Interviewer: The target is a ferritin-like diiron domain-containing protein. Which part of its surface does our 84-residue minibinder cover?

The target sequence is: MKDLKGTKTEKNLMEAFAGESQARNKYTYFASKAKKEGYEQIASIFLETAENEKEHAKLHFKKLEGIGNTIDNLKAAAAGENFEWTEMYPRMAKDAREEGFEEIAKMFEGIAEIEKGHEARYQKLLKI

The binder starts as: MKTKTLEELLKNVEKYADEFDVDEDYGKEVIELVVEKGGIRTISDLYKTVLEVFEEYGFNMADFESVFLLLVMAVYGEGDYAID

Folding the sequences together gives this model.
Amino acid sequence: MKDLKGTKTEKNLMEAFAGESQARNKYTYFASKAKKEGYEQIASIFLETAENEKEHAKLHFKKLEGIGNTIDNLKAAAAGENFEWTEMYPRMAKDAREEGFEEIAKMFEGIAEIEKGHEARYQKLLKI
Amino acid sequence: MKTKTLEELLKNVEKYADEFDVDEDYGKEVIELVVEKGGIRTISDLYKTVLEVFEEYGFNMADFESVFLLLVMAVYGEGDYAID
């Protein structure tokens, strides 16, 4: 049994997971735009491809052992939300403000508040 | 430094509504109720107040995050200070 920890394969799986996840999201946004422009068939193709990329991302995530039991998944989700609102988004907002992107800084701060609410929701579920 | 008037807030809702895919009239209805309730000096206060408005008036919670972000931009997106 080979351990993935510290390997190039682990890093590549993480990169592939991130890339497929981003593509999946982008394609749903492209589908929305195509639909507004009256290109229903093109919108359907973007949505179909987005679903394929979601499934590819899931394969990589499973190899990374990213899906545990429900309690473990709730803990992982709560920890991720905590990192985003306590560390990631505050840093990004500070950087944006220092660079003169005040509206983007406010957007990051608003999203951080939302993520704080998400964490609270997962923490409540963990106490059931 | 000055707080924004309701008229200024309504104008800002018009400005940002499309960015967050929120119907302009919907956003205006929510901000009027939020201002009436008061206590929106920080983004954290705004979050709590918008949540209370949504729960109290029975707005669809599926819209909460988009409407909240719209109101963040309307209240804080221009100017140097938070509304008291």
């Amino acid at each position: 049994m080979k351990d993935l920890k510290g390997t190039k394969t682990e890093k590549n799986l993480m990169e592939a997971f991130a890339g497929e996840s981003q593509a999946r999201n982008k394609y749903t946004y492209f589908a929305s735009k195509a639909k507004k422009e009256g290109y229903e068939q093109i919108a359907s193709i973007f949505l179909e491809t987005a679903e394929n990329e979601k499934e590819h991302a899931k394969l990589h995530f499973k190899k990374l052992e990213g899906i545990g039991n429900t309690i473990d998944n709730l803990k992982a989700a709560a920890a991720g939300e905590n990192f985003e609102w306590t560390e990631m988004y505050p840093r990004m907002a500070k950087d944006a403000r220092e660079e003169g992107f005040e509206e983007i800084a406010k957007m990051f701060e608003g999203i951080a508040e939302i993520e704080k609410g998400h964490e609270a929701r997962y923490q409540k579920l963990l106490k059931i | 430094m000055k707080t924004k008037t309701l008229e200024e807030l309504l104008k800002n809702v018009e400005k940002y509504a499309d960015e967050f895919d929120v119907d302009e009239d919907y956003g205006k209805e929510v901000i009027e109720l939020v201002v009436e309730k008061g206590g929106i000096r920080t983004i954290s206060d705004l979050y709590k107040t918008v949540l209370e408005v949504f729960e109290e008036y029975g707005f669809n919670m599926a819209d909460f995050e988009s409407v909240f972000l719209l109101l963040v931009m309307a209240v804080y997106g221009e100017g140097d200070y938070a509304i008291d």

Designer: Mainly a helical stretch, where the target's Gly110, Ile111 and Ile114 form a nonpolar patch bordered by Glu103, Lys106, Glu113 and His118. The binder lays its fourth helix along it. Every structure and binding outcome here is computed, with nothing measured.

Interviewer: How does the first trial, F68R+L69V, compare with the starting design, our reference?

Designer: The binder's Phe68 and Leu69, in helix 4, both cover the target's Gly110 and Ile114. Computed binding goes down sharply, and no reliable pose emerges. A charge and a shorter side chain probably suit this nonpolar patch poorly.

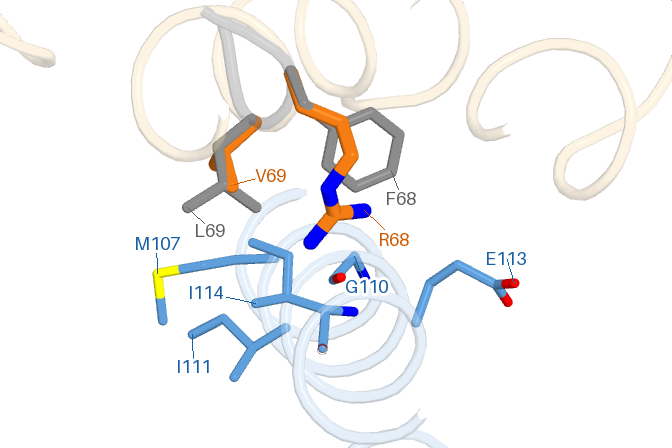
F68R+L69V is overlaid on the reference pose near target Gly110 and Ile114, with old side chains gray, new ones orange and target residues blue. Dashes in these pictures mark polar contacts in a single prediction; the text counts only contacts that most of the models share.

Interviewer: What about F68V+L69W?

Designer: Besides those shared contacts, Phe68 touches the target's Glu113 and Leu69 its Ile111. Again computed binding falls steeply, and the binder's placement is uncertain. Tryptophan may crowd the patch while valine leaves part of it uncovered.

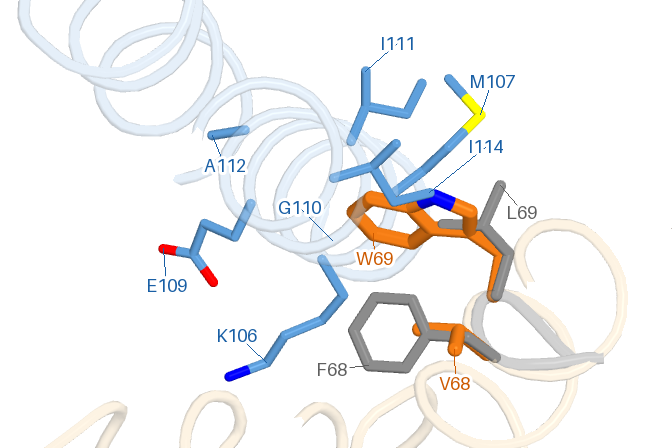
F68V+L69W is overlaid on the reference pose near target Gly110, Ile111 and Ile114.

Interviewer: And S44K+L69M?

Designer: Ser44, in binder helix 3, hydrogen-bonds to the target's Glu113, while Leu69 sits on the patch. Computed binding goes down. Methionine keeps leucine's contacts and adds target Met107, but Lys44 touches Glu113 without the hydrogen bond and lies near target Lys116. That lost bond and the like charges may be the cost.

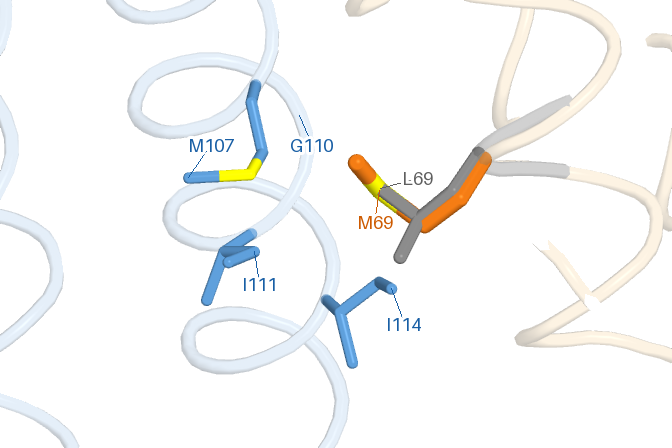
L69M is shown with target Met107, Gly110, Ile111 and Ile114.

Interviewer: What happens with E65Y+V72L?

Designer: In binder helix 4, Glu65 rests on the target's Ile114 and hydrogen-bonds to its His118, and Val72 meets its Lys106. There is a large drop in computed binding. Both replacements keep those contacts and add others, though binder Phe68 loses target Glu113. The extra bulk might disturb the fit, but the contacts hardly explain so large a drop.

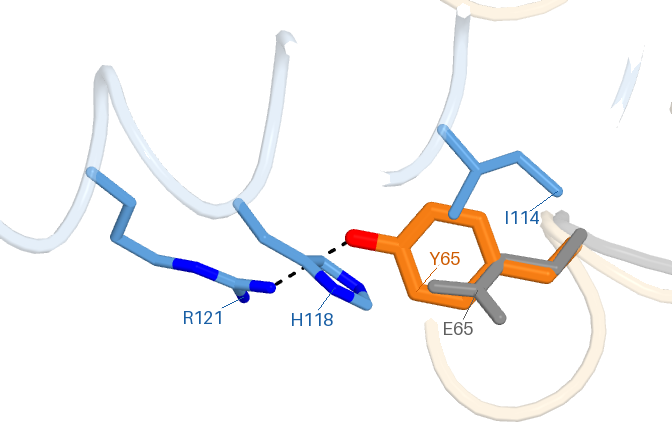
E65Y appears beside target Ile114, His118 and Arg121.

Interviewer: How does E65N+F68L fare?

Designer: Both original residues lean on the target's Ile114, and replacing them sends computed binding far down. Asn65 and Leu68 still reach Ile114, but the bond to target His118 is gone, as is the ring's contact with Gly110 and Glu113. The smaller side chains seem to lack reach.

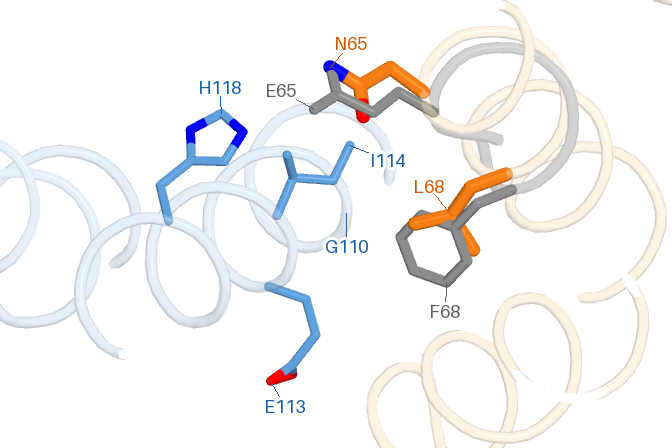
E65N+F68L is shown with target Gly110, Glu113, Ile114 and His118.

Interviewer: What does V72I+Y76E do?

Designer: Val72 and Tyr76, in binder helix 4, both lie against the target's Lys106. Computed binding goes down heavily. Ile72 shifts to target Gly110, while Glu76 still touches Lys106 and makes a backbone hydrogen bond, with no salt bridge. Packing along the lysine's hydrocarbon stem may matter more than offering an opposite charge.

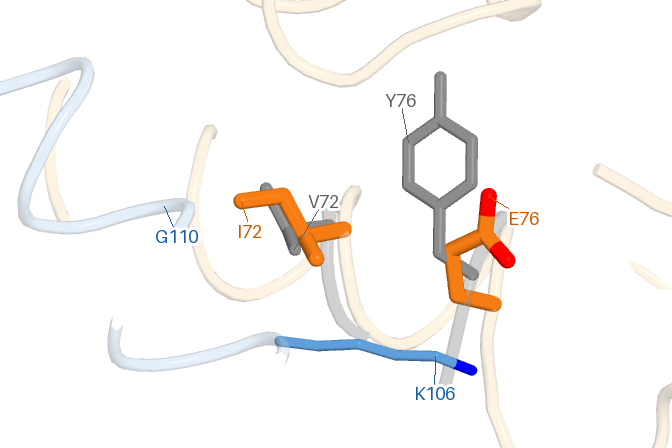
V72I+Y76E is drawn with target Lys106 and Gly110.

Interviewer: And Y16H+M73A?

Designer: The binder's Tyr16, in helix 1, and Met73, in helix 4, both touch target Glu103, the tyrosine with a hydrogen bond. Computed binding declines. His16 only grazes Glu103 and Ala73 has no lasting contact, so both are probably too short to hold this edge.

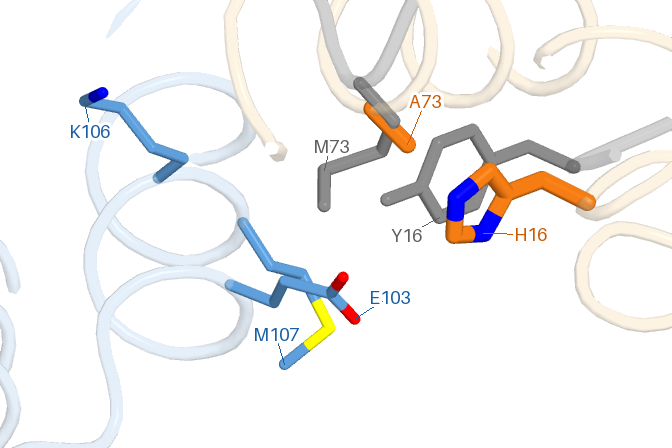
Y16H+M73A appears with target Glu103, Lys106 and Met107.

Interviewer: What comes of I43Y+L69K?

Designer: Ile43, in binder helix 3, skims the target's Lys106, Glu109, Gly110 and Glu113, while Leu69 covers the nonpolar patch. Computed binding plunges, leaving no dependable pose. Burying lysine's charge is a plausible cause, though the tyrosine may contribute.

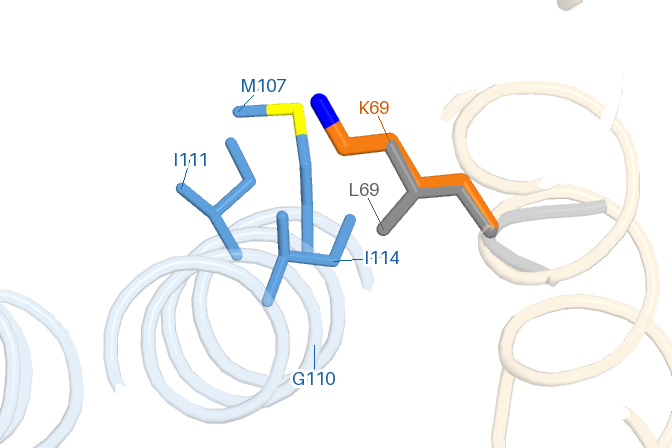
L69K is overlaid on the reference pose near target Met107, Gly110, Ile111 and Ile114.

Interviewer: How about L69F+V72I?

Designer: These replace the leucine on the patch and the valine against target Lys106. Computed binding goes down a long way. Phe69 keeps leucine's partners, but Ile72 makes only glancing contact, and binder Tyr16 loses its packing against target Glu103. Glycine lets a neighbouring helix come close, so larger residues near target Gly110 may wedge the two apart.

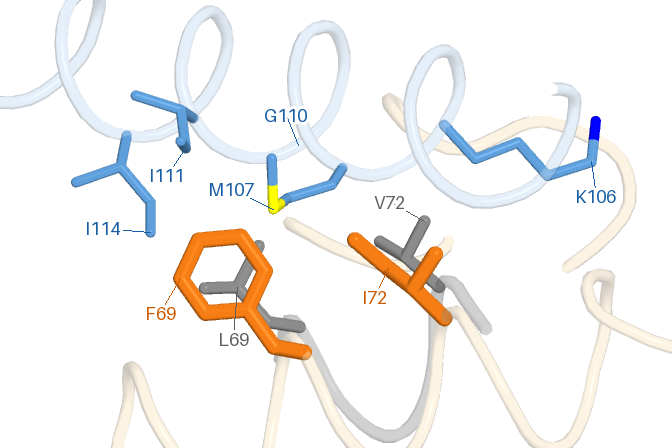
L69F+V72I is shown with target Lys106, Gly110, Ile111 and Ile114.

Interviewer: What is the result of D21W+F68H?

Designer: Asp21, in a binder loop, forms a salt bridge with target Lys36, and Phe68 spans target Gly110, Glu113 and Ile114. Computed binding is about level, so the reference stays. Trp21 has no stable contact and His68 keeps only Ile114. New contacts may compensate: the binder's Val72 meets target Gly110, its Met73 meets Met107, and its Gly79 makes a backbone hydrogen bond to Lys106.

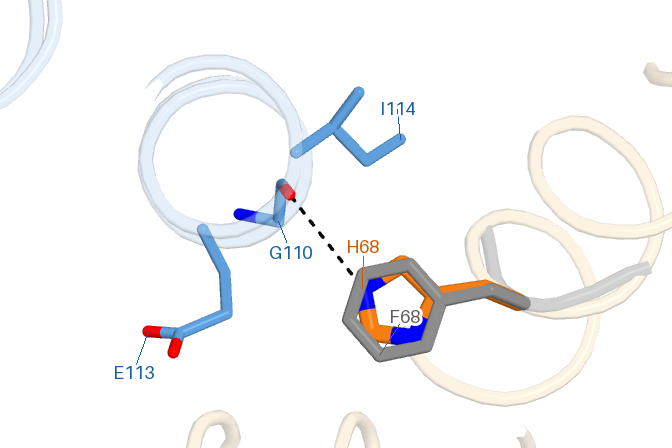
F68H appears beside target Gly110, Glu113 and Ile114.

Interviewer: And E65W+G77K?

Designer: Glu65 holds the target's Ile114 and His118, while Gly77, in the loop after binder helix 4, brushes its Glu103. Computed binding drops greatly, with no trustworthy pose to inspect. Tryptophan may be too bulky, or the loop may not accommodate lysine.

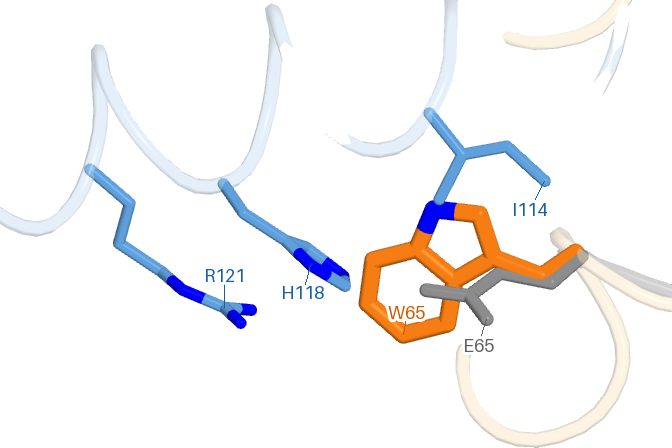
E65W is drawn with target Ile114, His118 and Arg121.

Interviewer: What happens with D23S+T49V?

Designer: Neither the binder's Asp23, in a loop, nor its Thr49, in helix 3, keeps contact with the target. Computed binding goes up, and this becomes the reference. The new residues also stay off the target, but binder Asp80 gains a salt bridge to target Lys106. The effect is probably indirect, through the binder's fold, and cannot be assigned to either substitution alone.

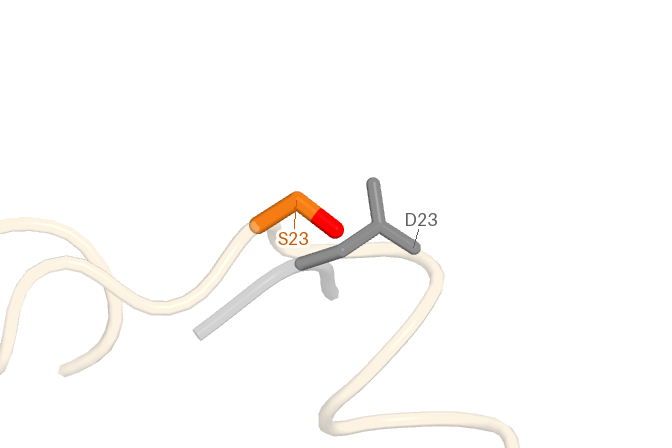
D23S is shown with no target residue near enough to draw.

Interviewer: From there, what does D25E+G77A do?

Designer: Asp25, in binder helix 2, has no regular target partner, and Gly77 only skirts the target's Glu102 and Glu103. Computed binding rises, so both substitutions join the reference. Glu25 stays off the interface, while Ala77 settles against Glu103. Its methyl group may add packing and steady the loop, although Glu25 could also contribute.

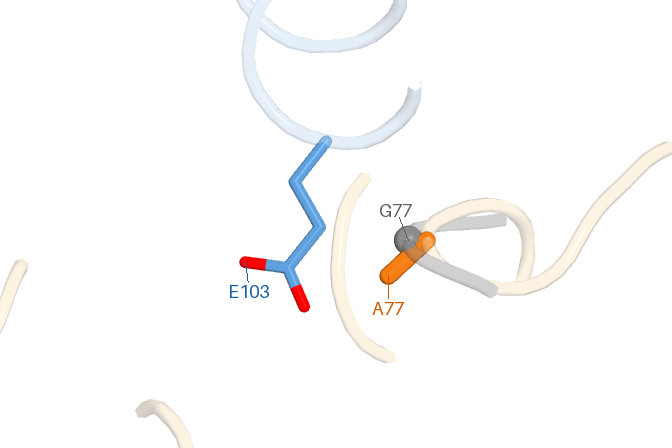
G77A appears beside target Glu103.

Interviewer: How does Y16H+I43L compare?

Designer: In this reference, binder Ile43 rests on target Glu109, and Tyr16 still bonds to target Glu103. Computed binding goes down sharply. Leu43 keeps Glu109 and adds Glu113, but His16 scarcely reaches Glu103. Binder Glu19 now lies near that like charge, and binder Gly79 loses the backbone hydrogen bond to target Lys106 that the reference has. A weakened polar edge is a likely reason.

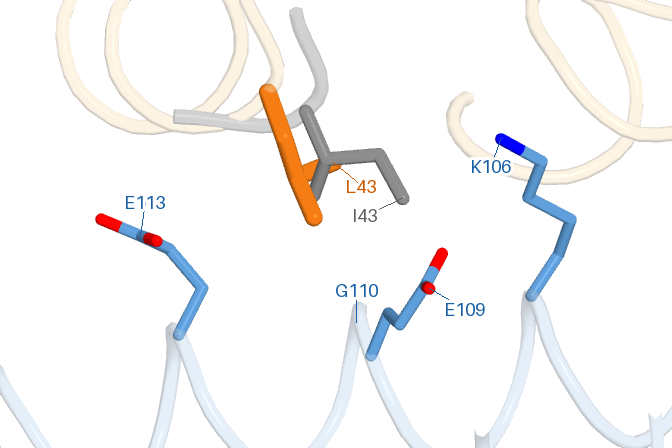
I43L is shown with target Lys106, Glu109, Gly110 and Glu113.

Interviewer: And I43N+A77H?

Designer: Ile43 and Ala77 touch the target's Glu109 and Glu103, respectively. The fall in computed binding is large. Asn43 moves to target Glu113, His77 merely grazes target Lys106, and binder Val72 loses that lysine. Both positions may prefer compact nonpolar side chains.

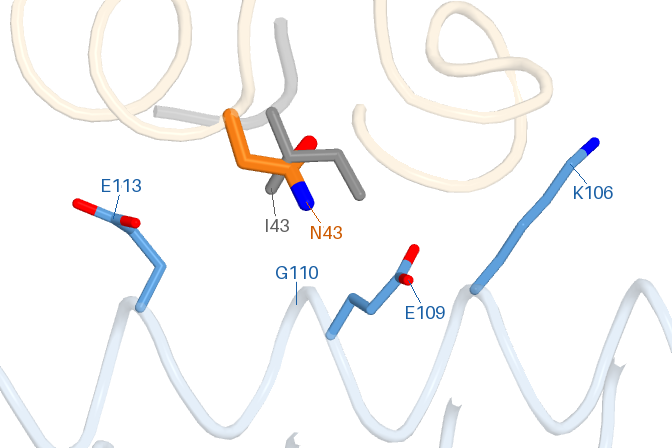
I43N is drawn among target Lys106, Glu109, Gly110 and Glu113.

Interviewer: What about M61E+M73L?

Designer: Both are in binder helix 4, where Met61 has no persistent target contact and Met73 touches target Glu103. Computed binding is essentially unchanged, and the reference stands. Glu61 stays off the target, and Leu73 only brushes its Glu103, Lys106 and Met107, suggesting that methionine's contact is dispensable.

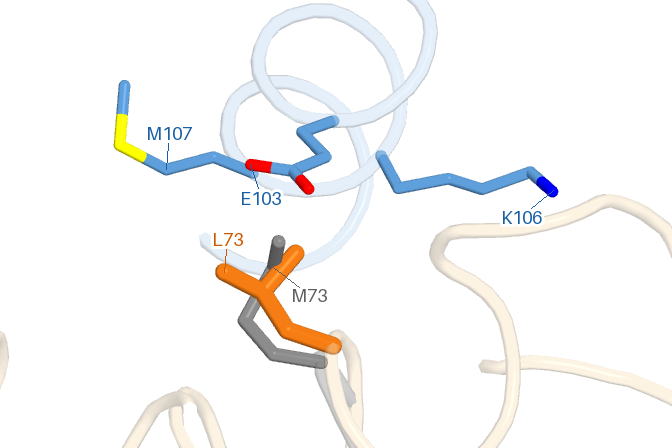
M73L appears with target Glu103, Lys106 and Met107.

Interviewer: How does Y16M+I43K turn out?

Designer: Tyr16 supplies a hydrogen bond to target Glu103, and Ile43 lies against target Glu109. Computed binding goes far down, and the binder cannot be placed with confidence. Methionine lacks tyrosine's hydroxyl, which may matter, and a lysine near the target's glutamates does not rescue the pair.

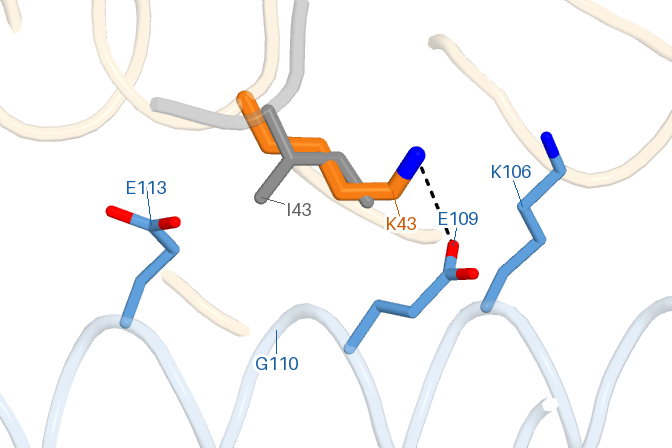
I43K is shown near target Lys106, Glu109, Gly110 and Glu113.

Interviewer: And I43T+D80E?

Designer: These replace the isoleucine on target Glu109 and the loop aspartate paired with target Lys106. Computed binding falls steeply. Thr43 makes only faint contacts. Glu80 keeps the salt bridge but approaches target Glu102, and binder Gly79 loses its backbone bond to Lys106. Looser packing and charge repulsion could both contribute.

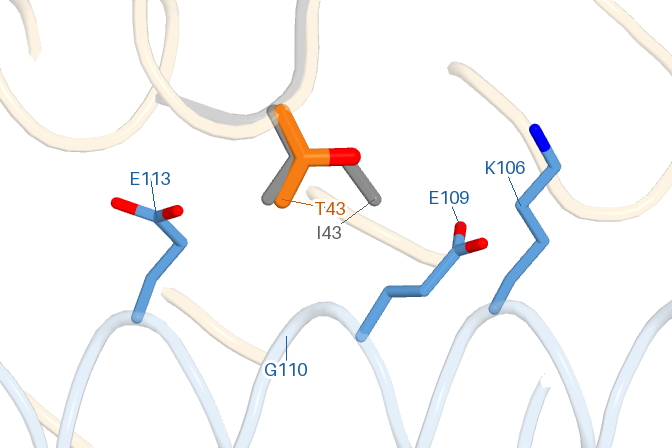
I43T appears among target Lys106, Glu109, Gly110 and Glu113.

Interviewer: Which design comes out best overall?

Designer: The one carrying D23S+D25E+T49V+G77A, with computed binding far above the start and a confidently predicted interface.

Its sequence is: MKTKTLEELLKNVEKYADEFDVSEEYGKEVIELVVEKGGIRTISDLYKVVLEVFEEYGFNMADFESVFLLLVMAVYAEGDYAID

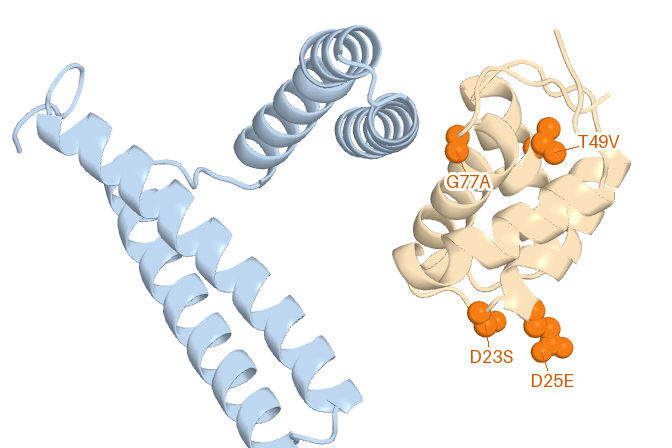
The whole final complex shows the target in pale blue, the binder in pale orange and the side chains that differ from the start as orange spheres.

Interviewer: So what does this target want from a binder?

Designer: The predictions favor a close nonpolar fit over the target's Gly110, Ile111 and Ile114, supplied by the binder's Leu69 and rings at positions 68 and 47. Around that, they favor hydrogen bonds from binder Tyr16, Ser44 and Glu65 to target Glu103, Glu113 and His118, respectively. The target's Lys106 is held by packing from Val72 and Tyr76, backbone bonds from Tyr76 and Gly79, and a salt bridge from Asp80. At the edges, they favor nonpolar Ile43 and small Ala77, while position 73 tolerates leucine.

They disfavor positive charge on the nonpolar patch, added bulk at binder positions 65, 69 and 72, lost hydrogen bonds and like charges brought together. Since the substitutions come in pairs, each single-position preference is an inference. Both gains in computed binding leave the central contacts intact and change residues at or beyond the rim.